# Designing a nanobody against the SIDD carrier domain

The target is the carrier domain of the nonribosomal peptide synthetase SIDD from Beauveria bassiana.

Target sequence: EPETDAEKKLAHAWQLVLASSSPVYKASSFFGLGGDSLRAMKLVSAAREQGLGLTVADIFNNPTLSAMANKSTSIS

Starting nanobody, numbered sequentially along the chain: QVQLQESGGGLVQAGGSLRLSCAASGNIFSRLNMGWYRQAPGKEREFVAAIDSGGIPVYADSVKGRFTISRDNAKNTVYLQMNSLKPEDTAVYYCASINLDYWGQGTQVTVSS

Computed backbone of the complex, before any changes:
Amino acid sequence: EPETDAEKKLAHAWQLVLASSSPVYKASSFFGLGGDSLRAMKLVSAAREQGLGLTVADIFNNPTLSAMANKSTSIS
Amino acid sequence: QVQLQESGGGLVQAGGSLRLSCAASGNIFSRLNMGWYRQAPGKEREFVAAIDSGGIPVYADSVKGRFTISRDNAKNTVYLQMNSLKPEDTAVYYCASINLDYWGQGTQVTVSS
Repeated sequence: EPETDAEKKLAHAWQLVLASSSPVYKASSFFGLGGDSLRAMKLVSAAREQGLGLTVADIFNNPTLSAMANKSTSIS
Repeated sequence: QVQLQESGGGLVQAGGSLRLSCAASGNIFSRLNMGWYRQAPGKEREFVAAIDSGGIPVYADSVKGRFTISRDNAKNTVYLQMNSLKPEDTAVYYCASINLDYWGQGTQVTVSS
């Protein structure tokens, strides 16, 4: 389950983008939960709304919640 | 099961172009979201481009404007058109499904200055 602030914020952003009631865990894969190219682009925006900076490359290189959160940056 | 085979790599001078192809076996290709990744010696694998089953592309910032991904579902093939190549594009290029279940063997691209 999500533990860090970044993981919790990112899990929320994932659920919004994926339009899914499925739980998001640290090892969950964005693409395993139904993510695709369009949803990855939407996730960049949704994460920014949560105060997290991500690139599309970060998402594809680090598709699990924990790895993706680790690559994210805090936006003031 | 899907098997992926890349082709089209080679040696090219900076500013040149190459077109990579990825042939897929099996009949589920049209439902797969496909991508290109690359790995230079001593570096981590990095995302280059992806195209979903509906044909929507996405690119890493480092290649946007220079590379174009496309697919031809009738031929079970995904393509990467690489223009304005730079020495930093030198890598082994891999075709993969974006869920990372299926990977090709890789094709070497070398860009000389």

All structures and binding outcomes here come from computation, not measurement.

## 1. What do A50S and D52Y do together in CDR2?

This variant is predicted to bind far worse than the starting design. Originally the binder's A50 rests against target F60, while its D52 touches target S37 near the like-charged D36. The variant has no reliable pose. A polar serine may suit the aromatic F60 poorly, or tyrosine may be too bulky, but the swaps cannot be separated.

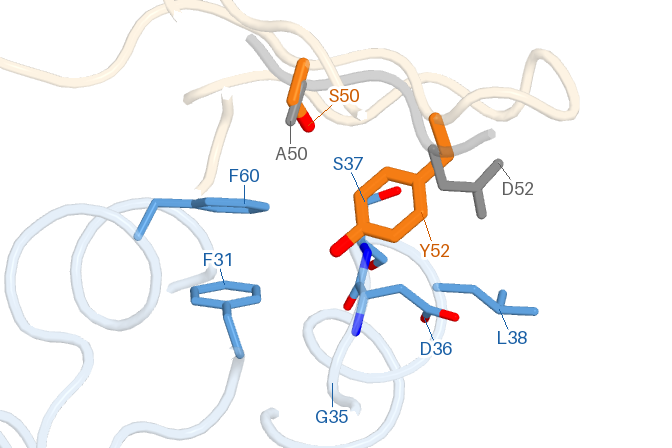
D52Y and A50S near target D36, S37 and F60, with old side chains in gray, new ones in orange and target residues in blue. Throughout, dashed lines are the polar contacts of just the one model drawn; the text counts only contacts that most of the models share.

## 2. How does V58L fare in CDR2?

Predicted binding is far worse. The binder's V58 nestles among target S37, M41, V56 and F60, and with leucine no convincing pose emerges. Both side chains are hydrophobic, so the likely trouble is fitting a longer, differently branched one.

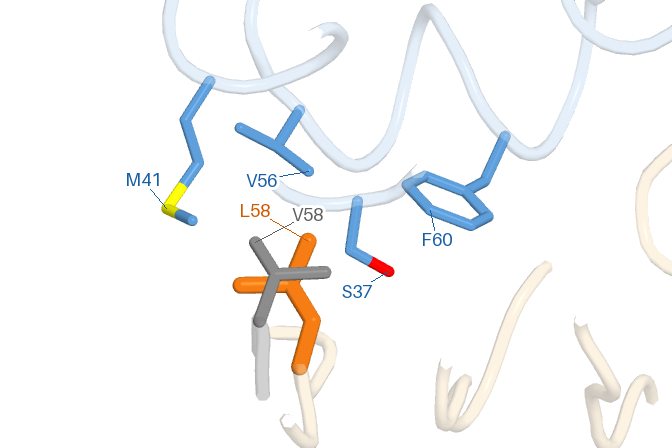
V58L beside target S37, M41, V56 and F60.

## 3. What happens with I56T in CDR2?

The variant is predicted to bind about as well as the running best, still the starting design. The binder's isoleucine only grazes target S37 and M41, and threonine grazes those plus L38. Such light contact probably makes the added polarity unimportant.

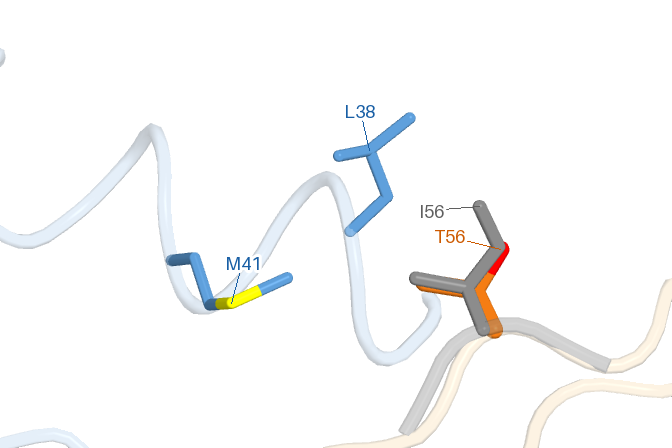
I56T with target L38 and M41.

## 4. What about V58Y?

It is predicted to bind worse. Valine's fit against target S37, M41, V56 and F60 gives way to an uncertain pose. As with leucine, this suggests a snug site that favors a compact side chain.

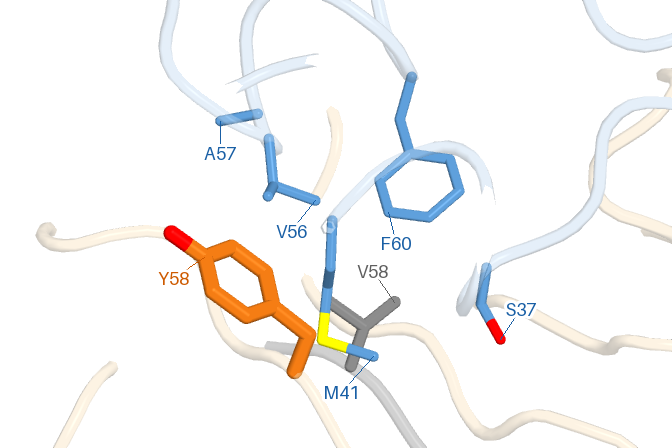
V58Y among target S37, M41, V56, A57 and F60.

## 5. What comes of pairing D52E in CDR2 with I98Y in CDR3?

Predicted binding is essentially unchanged, so neither swap is kept. The binder's E52 gains hydrogen bonds to target S37 but still holds a negative charge beside D36, which may offset them. Binder Y98 lies against target F31 and F60, just as isoleucine does.

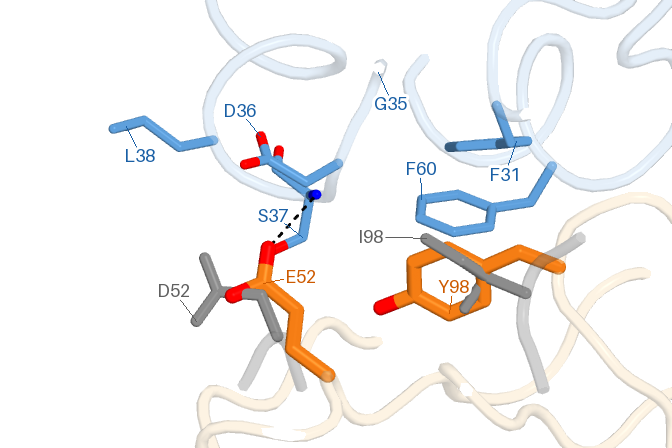
D52E and I98Y near target F31, D36, S37 and F60.

## 6. How do I51L and D52F fare in CDR2?

The pair is predicted to bind worse, and its pose is unreliable. In the running best, binder I51 only brushes target S37, while D52 sits against it. Phenylalanine removes the repulsion from target D36 but brings a large nonpolar ring to a polar spot. That may be the cost, though I51L could contribute.

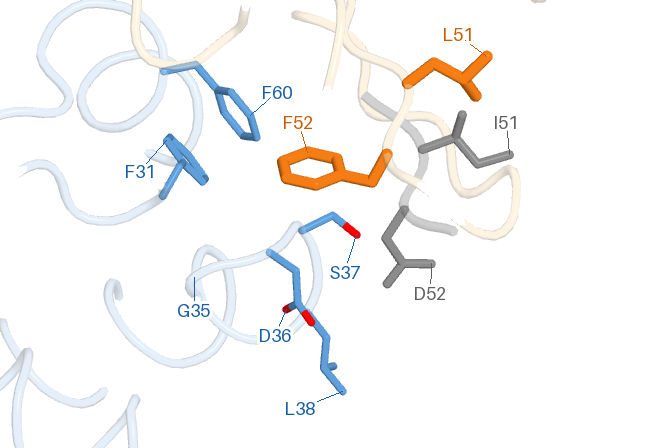
D52F and I51L near target D36, S37 and L38.

## 7. What does I28T do in CDR1?

The prediction hardly moves, and the swap is not kept. Neither isoleucine nor threonine at this binder position makes lasting contact with the target.

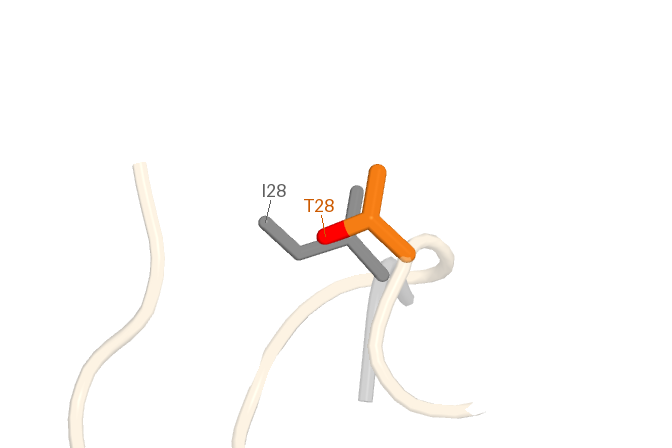
I28T, with no target residue close enough to draw.

## 8. What follows from N33D in CDR1?

The variant is predicted to bind worse. The binder's N33 lightly touches target G35 and D36, whereas aspartate yields no dependable pose. The two side chains are nearly the same shape, so repulsion from D36 is the likely explanation.

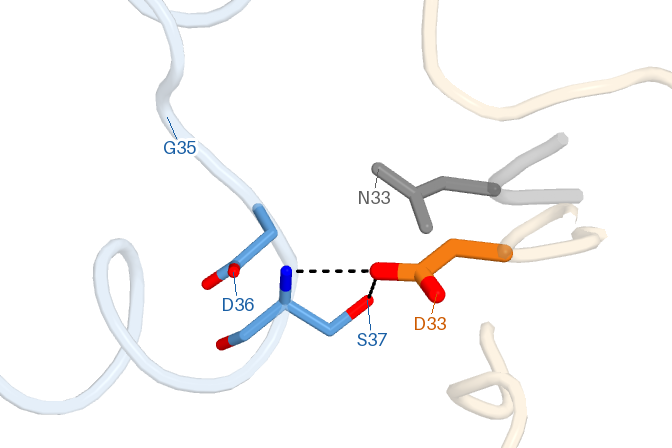
N33D beside target G35, D36 and S37.

## 9. What about P57A in CDR2 with I98P in CDR3?

This variant is predicted to bind better and becomes the running best, carrying both swaps forward. Binder position 57 loses its faint touch on target M41, and P98 meets target F31 and F60 as isoleucine did. These contacts do not explain the gain. Proline may stiffen CDR3, but neither swap is tested alone.

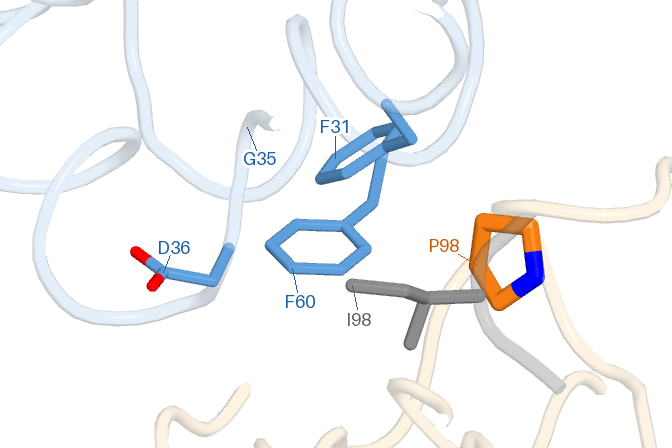
I98P near target F31, G35, D36 and F60.

## 10. What is the effect of D52N?

Predicted binding is better, and D52N joins the running best. The binder's aspartate pressed a negative charge against target D36. Asparagine, similar in size but neutral, hydrogen-bonds to D36 and uses its backbone to bond to target S37. Binder N99 also gains a hydrogen bond to the backbone of target G35. Turning repulsion into a polar pairing plausibly drives the improvement.

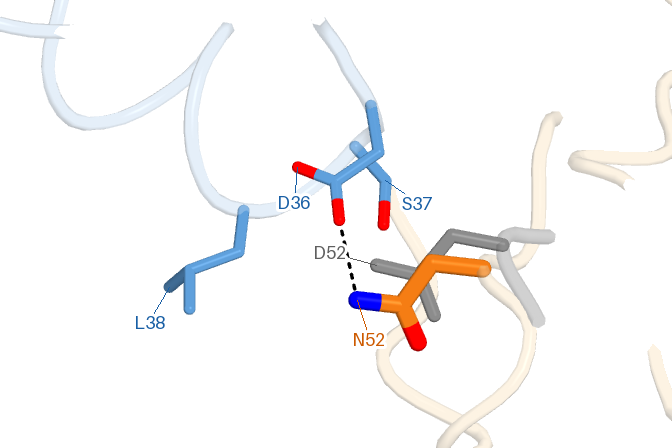
D52N with target D36, S37 and L38.

## 11. How does N52M compare?

It is predicted to bind far worse. The binder's N52 bonds to target D36 and S37, while the methionine variant has no trustworthy pose. Methionine is also neutral, so removing charge appears insufficient without a short, polar side chain.

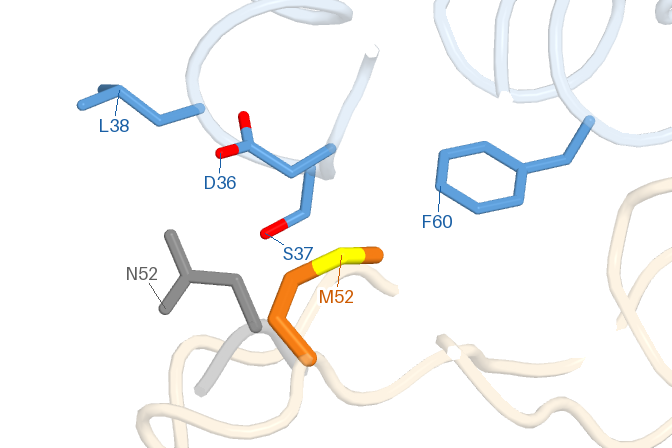
N52M near target D36, S37, L38 and F60.

## 12. What do I56G and P98L do together?

The prediction is for far worse binding. In the running best, binder I56 leans on target L38; glycine loses that contact but keeps the backbone hydrogen bond to S37. Binder L98 still meets target F31 and F60, yet the bonds from binder N52 to D36 and N99 to G35 disappear. Either swap might loosen its loop.

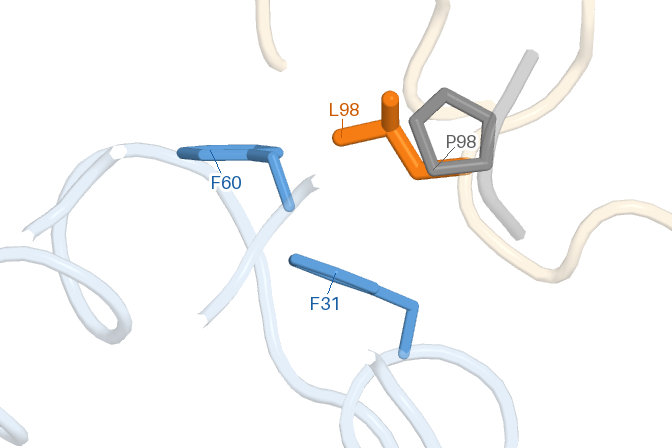
P98L beside target F31 and F60.

## 13. What happens with N33M?

The variant is predicted to bind better, making it the new running best. Binder N33 touched target D36 and hydrogen-bonded to the G35 backbone. Methionine gives up that bond and reaches across target F31, D36, S37 and F60. Framework residue Y37 of the binder now meets F60, while P98 leaves it. A flexible hydrophobic chain against two aromatic rings seems worth more than the lost bond.

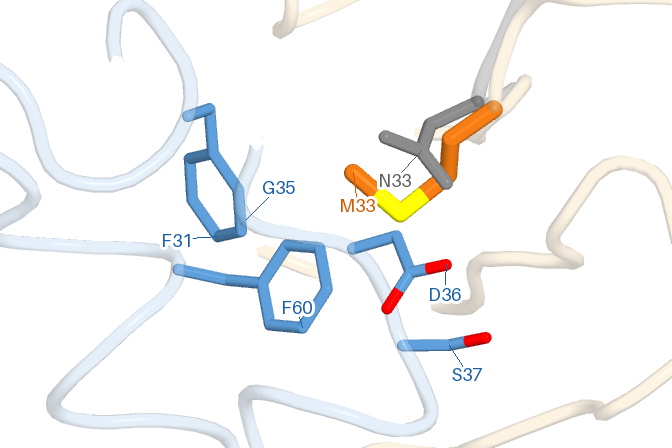
N33M among target F31, G35, D36, S37 and F60.

## 14. How does N99G fare in CDR3?

Predicted binding stays about level, and N99 is retained. The binder's asparagine hydrogen-bonds to the backbone of target F31 and G35, while glycine merely skims F31. These bonds apparently add little, perhaps because water can satisfy the same groups.

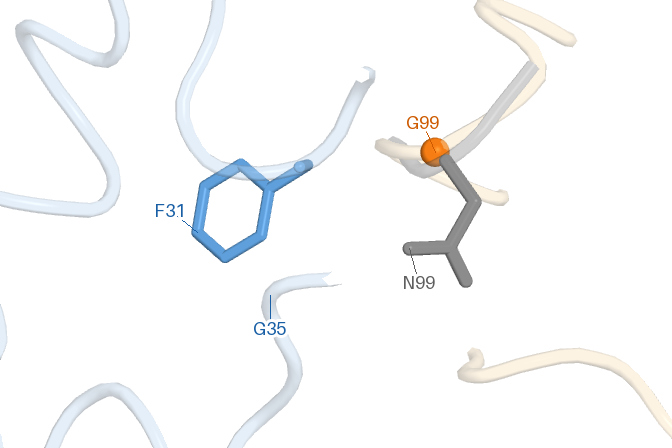
N99G with target F31 and G35.

## 15. What does N52L do?

This swap is predicted to bind far worse. Leucine still touches target D36, but asparagine's hydrogen bonds to D36 and S37 are gone, as is the bond from binder Y37 to the backbone of target F60. Leucine is close to asparagine in size, which points to polarity as the missing property.

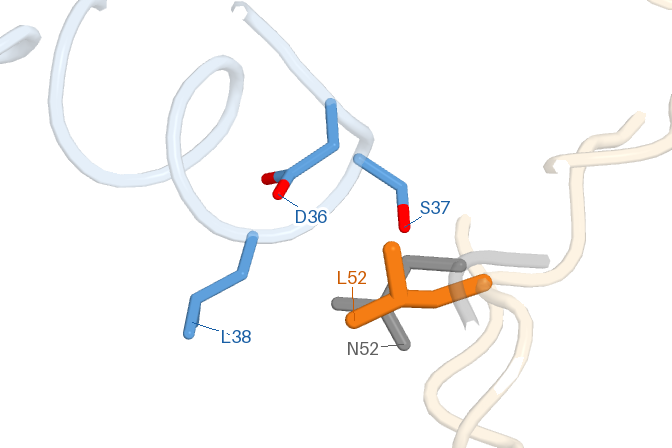
N52L beside target D36, S37 and L38.

## 16. What does N52M do now that binder M33 is present?

Once again, predicted binding is far worse. Methionine contacts target D36, S37 and L38 but makes neither of asparagine's hydrogen bonds. Binder I56 also loses its backbone bond to S37 and its contact with L38. Broader packing at position 52 seems a poor exchange for this network.

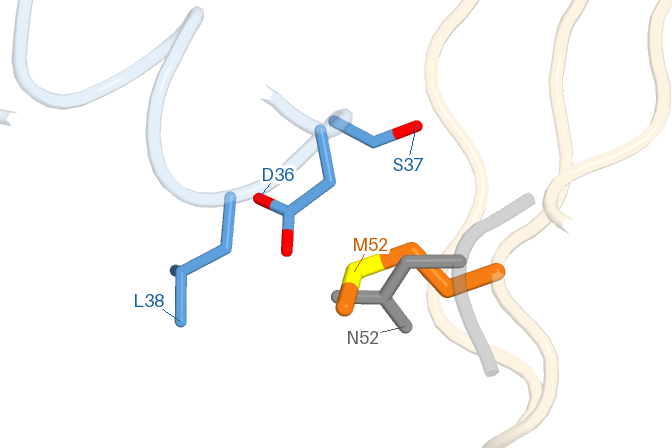
N52M with target D36, S37 and L38.

## 17. What about A50Q?

The variant is predicted to bind far worse and has no credible pose. The binder's A50 sets a lone methyl group against target F60, so a long, polar glutamine probably lacks room.

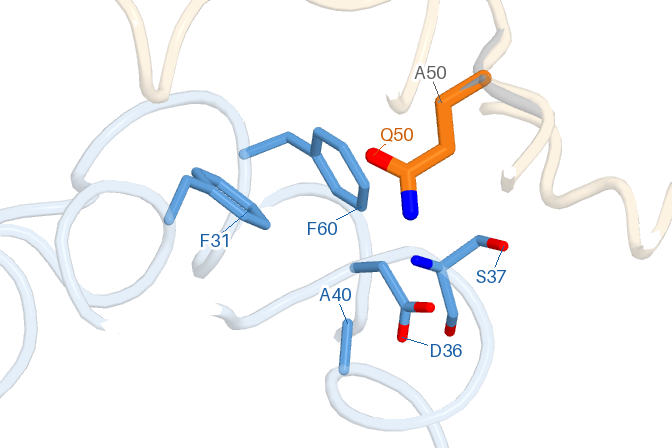
A50Q laid onto the earlier design's pose, near target F31, D36, S37, A40 and F60.

## What does this target want from a binder?

The overall best is variant 13, which carries N33M, D52N, P57A and I98P. It is predicted to bind far better than the starting design, with a confidently modelled interface.

Final sequence: QVQLQESGGGLVQAGGSLRLSCAASGNIFSRLMMGWYRQAPGKEREFVAAINSGGIAVYADSVKGRFTISRDNAKNTVYLQMNSLKPEDTAVYYCASPNLDYWGQGTQVTVSS

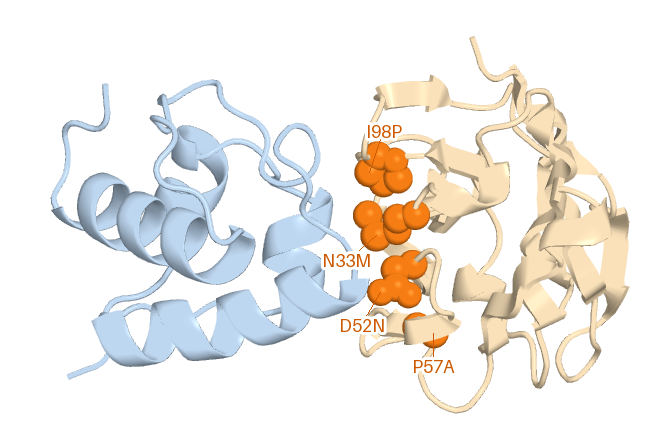
The final complex, with the target pale blue, the binder pale orange and side chains that differ from the start as orange spheres.

The predictions favor hydrophobic cover around target F60, supplied by binder M33, A50 and V58 and the framework aromatics Y37 and F47. Y37 also hydrogen-bonds to the backbone of F60, and the backbone of F47 to target N61. Methionine suits position 33, where it also reaches target F31, while positions 50 and 58 do best staying small and nonpolar.

Beside target D36 and S37, the predictions favor a short, neutral hydrogen-bonding side chain, asparagine at binder position 52, supported by the backbone of binder I56. Binder P98 rests on target F31, though its benefit is seen only together with P57A. Binder positions 28 and 99 appear more forgiving.

The things to avoid, by these predictions, are negative charge at binder positions 33 and 52, hydrophobic replacements for N52, and extra bulk at 50 or 58.